Engineer: The target is a Bacteroidota dTTP/UTP pyrophosphatase: MDKIILASASPRRKELLEGLGIDFEVIPSNIDEAFPLELLPAKVPEFLAELKAESLKTLYPDRTIISADTIVLIGNEILNKPAKKSEATEMLQKLSGKMHLVITGVCIFKNGGKHLFSETTEVYFKHLDNKEIEYYVEKFKPYDKAGAYGVQEWIGYIAVEKIIGSFYNVMGLPVNKVYEILNKF

The starting design is a 66-residue minibinder: MTLEEKFKKMLEDYAKEYKETGDQKTLANMLKSAQEFMKENGVKKTKKLRRKFTYILFLQIKEINQ

Predicted starting complex, target first:
Amino acid sequence: MDKIILASASPRRKELLEGLGIDFEVIPSNIDEAFPLELLPAKVPEFLAELKAESLKTLYPDRTIISADTIVLIGNEILNKPAKKSEATEMLQKLSGKMHLVITGVCIFKNGGKHLFSETTEVYFKHLDNKEIEYYVEKFKPYDKAGAYGVQEWIGYIAVEKIIGSFYNVMGLPVNKVYEILNKF
Amino acid sequence: MTLEEKFKKMLEDYAKEYKETGDQKTLANMLKSAQEFMKENGVKKTKKLRRKFTYILFLQIKEINQ
């Protein structure tokens, strides 16, 4: 039985998939992660998940492949991974005291089937003062995370007032839905 | 031919070769050639060009995997 491929270098997605107790290997996609400008923001994660999974299917046509892509969306603005401290600070200031969406697209190839979906979680932040933001950015250096934060980190402890949807979706993989697909198909 | 048309033709030639041979190495070579083409022709220098050429590649991949 061939190992499942996790098409993601994300340590968080690796950890989440390990939590399901399945055997897998990490093989990241090398395809350029660009999407059409005309695409509605909420559709971007599903498109990128499909792009990554399809590119690996050309190399591993008979393997089970799991790919994902996660965005933070506030209003109509996608918050990407910040390149520097000032961008991270600005993103957290935008999220402060507001609700945002975390949307993860997932594409799974299994047994000749393609499963493509997205999952949305609402996340409500308290007001963050500038000292809290600066402390988090300096100590946790959230440059590898969309929206400049990880919900499992200190900022999640002090800032998250309410979550509607899967917590693990906010971490980057809706493992409840992944589990169902892996066991049913 | 435009740069887009050259890119599409290169991908179509690989797809035709794969259809005739069934050799998975052909598809691996297609992906490598696509990345090299984009690099050599400055496609990766702007977001607009990256988006366009990545989408062309994506459509070809989906057709092959169908």

Where does it sit?

Analyst: Its third helix covers the target helix carrying F47, E50, L51, E54 and T58, and the target loop from I31 to L37. Its second helix reaches target T58, L59 and P61. Every structure and outcome here is computed, with no experimental confirmation.

Engineer: Taking that as the reference, I'm thinking about A28R, Q35M and R51L for the binder. Worth it?

Analyst: Probably not; binding is predicted to fall sharply. Binder R51 lies against target A34, F35 and L37 and hydrogen-bonds to the F35 backbone, while binder A28 and Q35 only graze the target. Leucine's side chain cannot make that bond, but the design has no reliable placement, and any of the mutations could be responsible.

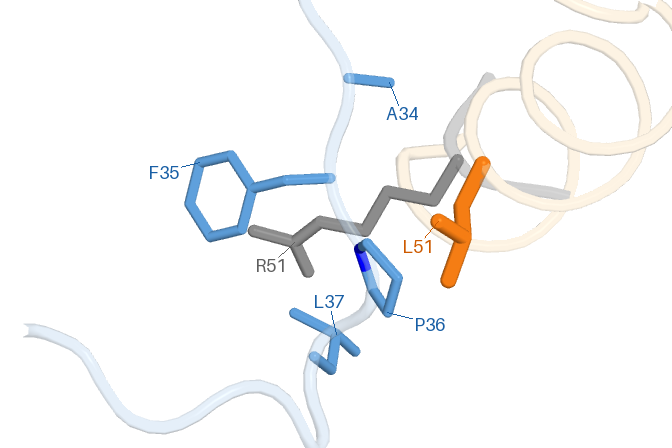
R51L beside target A34, F35, P36 and L37, with the old side chain gray, the new one orange and target residues blue. These views use one predicted model apiece and draw its polar contacts as dashes; some don't hold up in repeat predictions, and the text doesn't count them.

Engineer: How do R50K and L57Y alter the interaction?

Analyst: It is predicted to be greatly diminished. Binder R50 forms a salt bridge with target D32, which lysine only brushes. Tyrosine keeps leucine's contact with target I31, and elsewhere binder Q24 loses its hydrogen bond to target T58. The two mutations' effects cannot be separated.

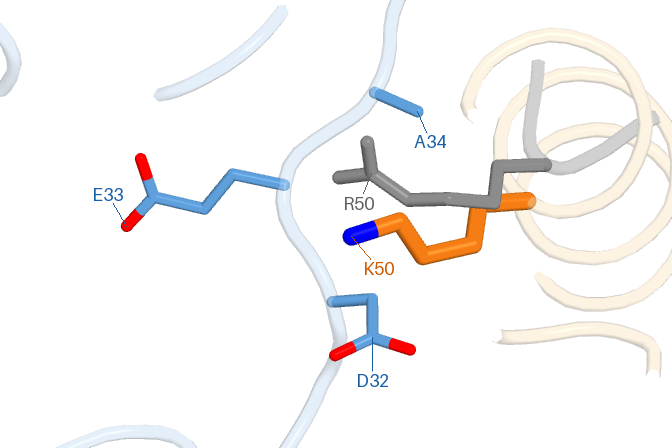
R50K beside target D32, E33 and A34.

Engineer: With L27E and N65M, is binding increased, decreased or unchanged?

Analyst: Greatly decreased, in the prediction. Binder L27 rests on target T58, while binder N65 hydrogen-bonds to target E54 and touches target K57. The new pose is uncertain, but putting a charge at a packing position and removing a hydrogen-bonding amide could both be costly.

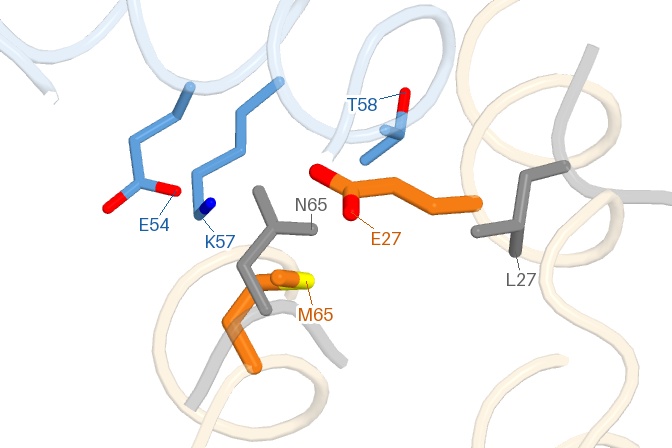
N65M and L27E beside target E54, K57 and T58.

Engineer: Do Q24S and T26I disrupt association with the target?

Analyst: Yes, weaker association is predicted. Binder Q24 hydrogen-bonds to the backbone of target T58 and leans on target P61. Serine keeps neither contact, probably because it is too short. Binder position 26 makes no lasting contact either way, so Q24S is the likelier cause.

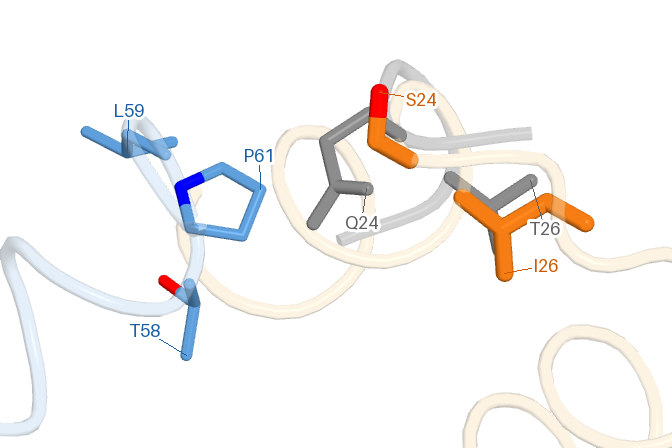
Q24S and T26I with target T58, L59 and P61.

Engineer: Are K44D and R51Q worth making?

Analyst: Probably not; a large fall in binding is predicted. Glutamine retains arginine's packing and its bond to the backbone of target F35, and binder position 44 loses only a glancing touch on target D32. Those contacts explain little. Both mutations make the binder more negative near an acidic target loop, which may matter.

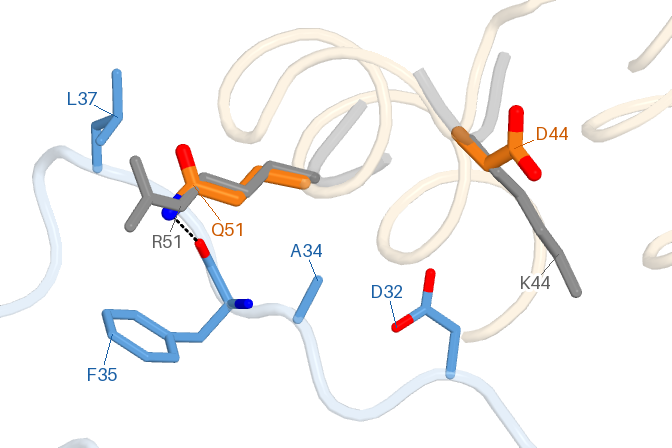
R51Q and K44D with target D32, A34, F35 and L37.

Engineer: State how Q24K and K62R alter the interaction.

Analyst: The predicted interaction is diminished. Binder K24 still meets target P61, but trades the bond to target T58 for a salt bridge with target D62. Binder R62 keeps the salt bridge to target E50 without lysine's packing there, and binder F58 loses contact with target E54. The new bridge apparently does not compensate.

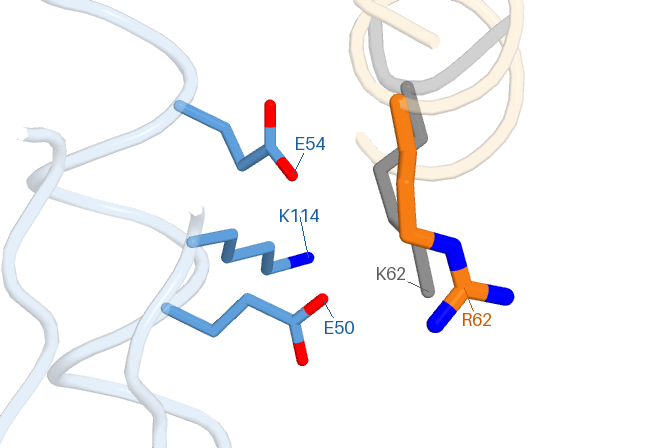
K62R beside target E50, E54 and K114.

Engineer: Classify the effect of E20K, K32E and Q60K on binding.

Analyst: Increased, by prediction, so all three enter the reference. None of these positions steadily touches the target before or after, and binder K62 even loses its packing against target E50, so contacts do not explain the gain. The higher net positive charge might suit this acidic site.

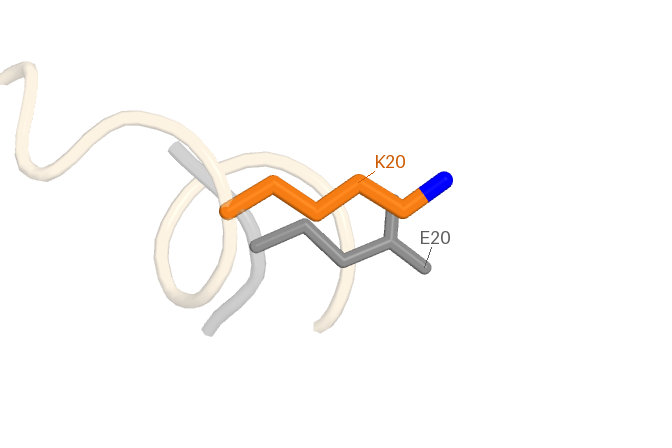
E20K, with no target residue close enough to be drawn.

Engineer: Do L57M, F58P and K62R disrupt association?

Analyst: Yes, severe disruption is predicted. Binder F58 nestles among target F47, E50, L51 and E54, flanked by binder L57 on target I31 and binder K62 on target E50 and E54. No dependable pose emerges. Proline removes the central ring and tends to break helices, making it the main suspect, though it is not tested alone.

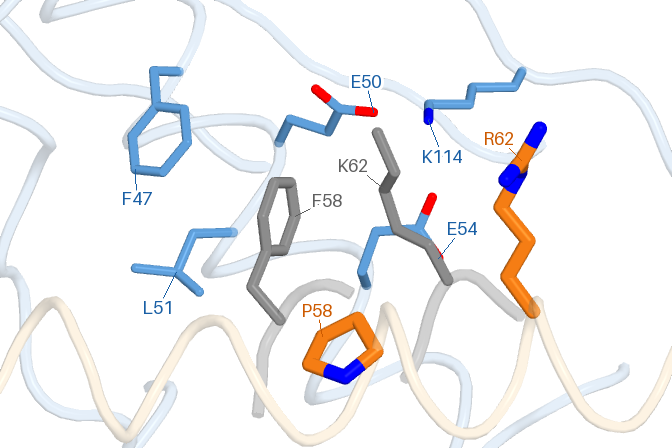
F58P and K62R laid onto the earlier design's pose, with target F47, E50, L51, E54 and K114.

Engineer: What about R50H and I61M? Worth it?

Analyst: Probably, yes. A gain in binding is predicted, and this design becomes the reference. Histidine replaces the salt bridge to target D32 with a hydrogen bond and sits against target D32 and A34. Methionine keeps target E54 and S55 but exchanges target T58 for I31, so its flexible chain spans helix and loop.

Meanwhile binder L31 picks up target T58, binder K44 forms a salt bridge with target D32, and binder K62 regains its packing on target E50, although binder F58 leaves target E54. Either mutation could supply the gain.

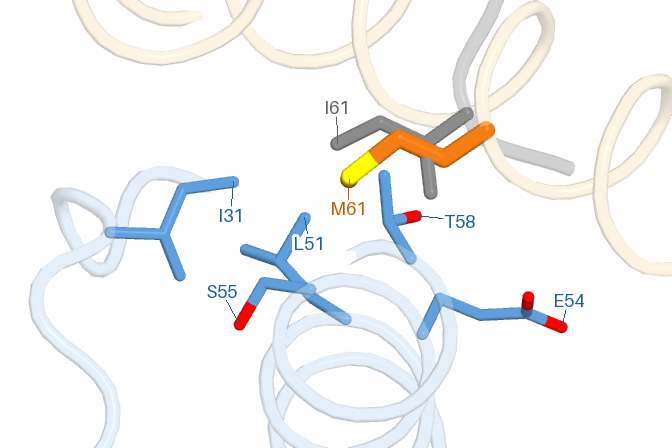
I61M among target I31, L51, E54, S55 and T58.

Engineer: What do R51Q and M61I do to the interaction?

Analyst: It is expected to be much diminished. Glutamine again preserves the contacts with target F35 and L37, but lacks arginine's charge. Isoleucine gives up target I31 for T58, while binder L31 and N65 lose their contacts with that threonine. Binder F58 recovers target E54, apparently without offsetting the losses.

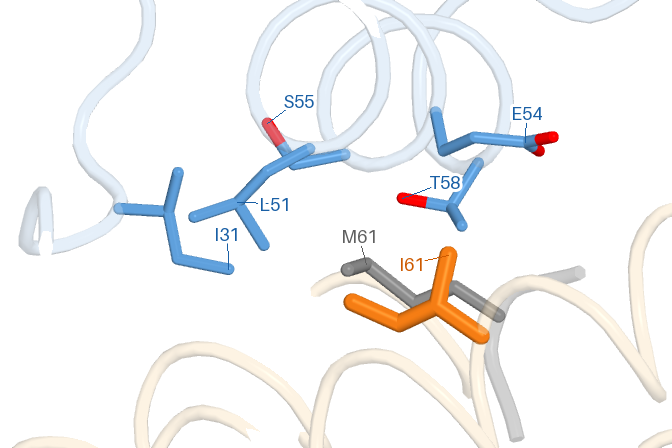
M61I among target I31, L51, E54, S55 and T58.

Engineer: Do K25Q and H50K leave binding increased, decreased or unchanged?

Analyst: Increased, as modelled, and both join the reference. Binder position 25 has no lasting contact, and binder K50 gives up histidine's bond to target D32 and merely skims target A34. The contacts do not account for this result. Lysine here also appears in the poorly faring design with L57Y, so either that tyrosine or the different background may explain the contrast.

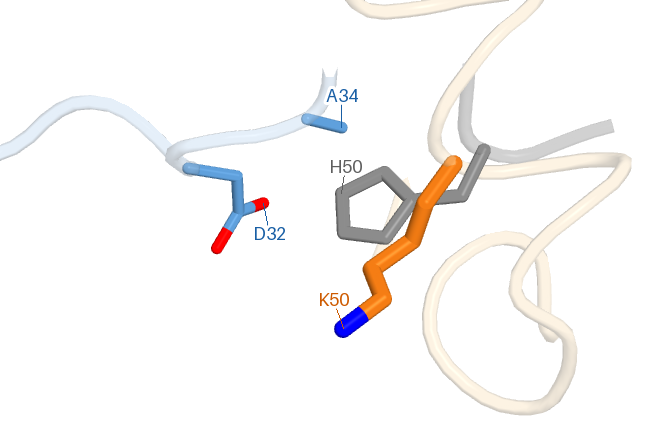
H50K beside target D32 and A34.

Engineer: Is association disrupted by Q24S with M61I?

Analyst: Yes, strongly, according to the prediction. Serine again loses target T58 and P61. Isoleucine again misses target I31, with the same shifts at binder L31, F58 and N65. Each mutation has now fared poorly with two different partners, which suggests that longer side chains help at these spots, without proving it.

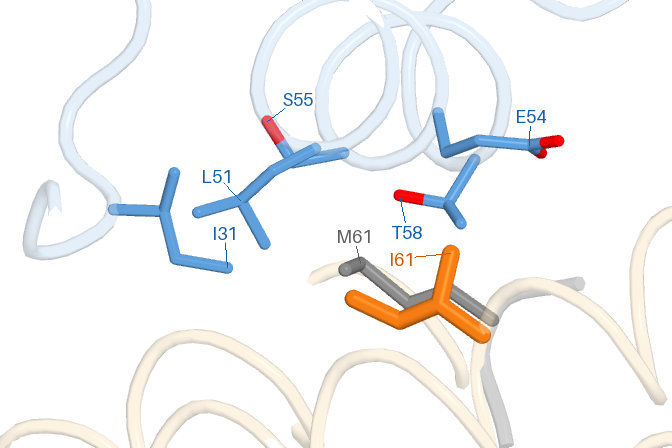
M61I beside target I31, L51, E54, S55 and T58.

Engineer: Would Y55V and K62H be worthwhile?

Analyst: Probably not; predicted binding drops steeply. Binder Y55 covers target P36 and F47, and binder K62 pairs with target E50. The design cannot be placed with confidence. Valine is plausibly too small to replace the ring, and histidine is shorter than lysine and mostly uncharged.

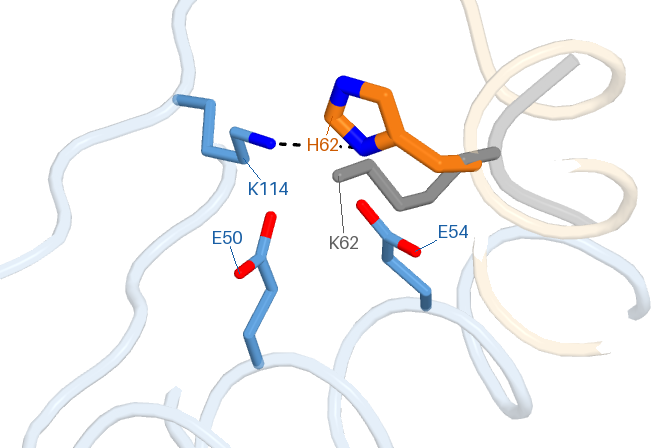
K62H beside target E50, E54 and K114.

Engineer: How does the interaction change with F58W and M61N?

Analyst: It is computed to be greatly diminished. Binder F58 fits against target F47, E50 and L51, next to binder M61 on target I31, E54 and S55. Tryptophan may be too bulky and asparagine too short and polar, but there is no trustworthy pose to check either idea.

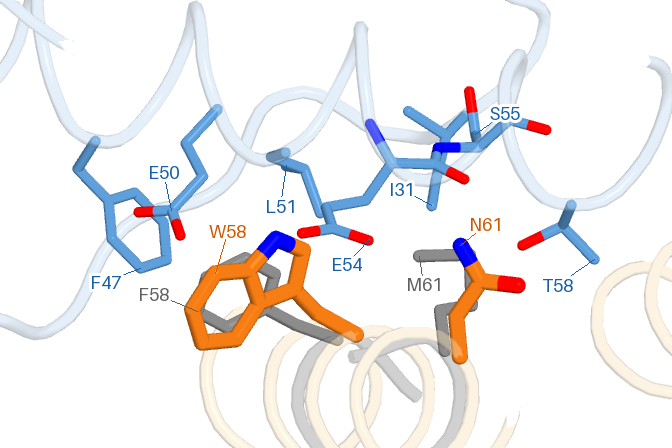
F58W and M61N laid onto the earlier design's pose, with target I31, F47, E50, L51, E54, S55 and T58.

Engineer: How would you classify M38N, T54W and M61Y?

Analyst: Predicted binding is sharply decreased. Binder M38 only grazes target D32, whereas binder T54 tucks against target A34 and L51 and, like binder M61, joins the target's loop and helix. Large rings may crowd those spots, though the new placement is unresolved.

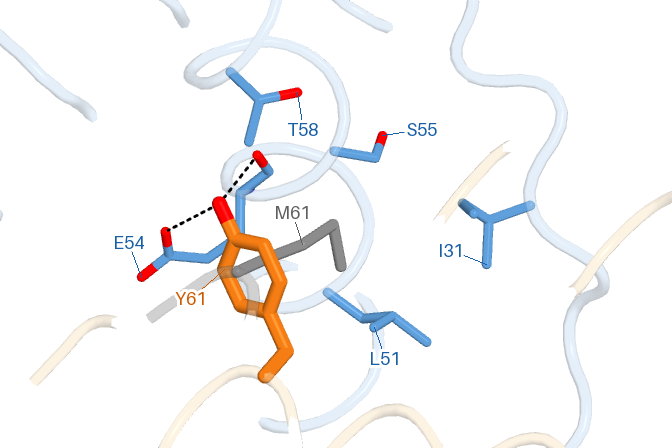
M61Y beside target I31, L51, E54, S55 and T58.

Engineer: Do F58Y and K62R disrupt association?

Analyst: No, predicted association is about the same, and the reference stays. Tyrosine keeps the ring's contacts with target F47, E50 and L51 and adds a hydrogen bond to that glutamate. Arginine, like lysine, pairs with target E50, touches target E54 and sits near the positive target K114. The extra bond brings no evident net benefit in this pair.

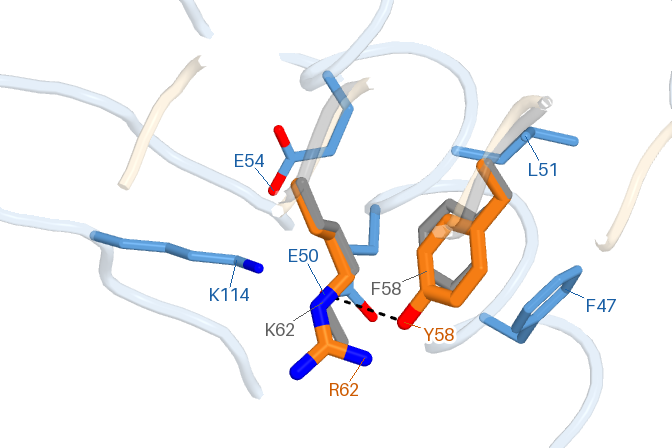
F58Y and K62R with target F47, E50, L51, E54 and K114.

Engineer: Which design is best overall?

Analyst: The one carrying E20K, K25Q, K32E, R50K, Q60K and I61M, which has a confidently modelled interface and is predicted to bind far better than the start: MTLEEKFKKMLEDYAKEYKKTGDQQTLANMLESAQEFMKENGVKKTKKLKRKFTYILFLKMKEINQ

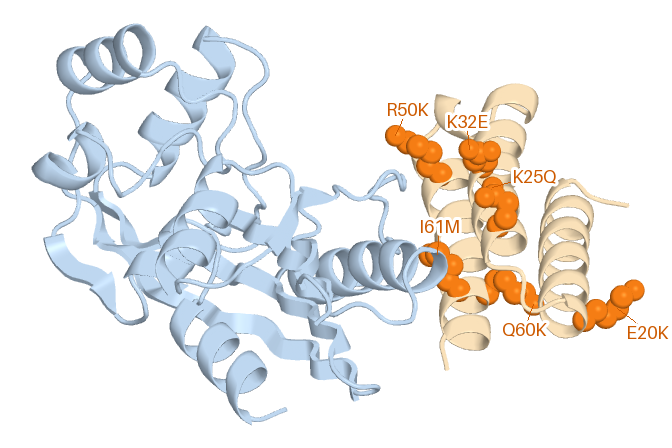
The final complex, with the target pale blue, the binder pale orange and side chains that differ from the start as orange spheres.

Engineer: So what does this target want from a binder?

Analyst: The predictions favor an intact helix with an aromatic center: binder Y55 on target P36 and F47, and phenylalanine or tyrosine at binder position 58 against target F47 and L51. Beside them, they favor compact binder T54, with binder L57 and flexible M61 reaching target I31.

Around that core, they favor binder Q24, R51 and N65 hydrogen-bonding to the target backbone at T58, F35 and E54 respectively, and binder L27 and L31 covering target T58. Positive side chains at binder positions 44 and 62 face target D32 and E50, while binder position 50 needs no salt bridge in the final design.

They disfavor designs with proline in the contact helix, oversized rings at binder positions 54, 58 or 61, shortened side chains at 24, 55 or 61, or lost positive charge at 44, 51 or 62. Since every design changes several residues, each of these single-position preferences remains an inference.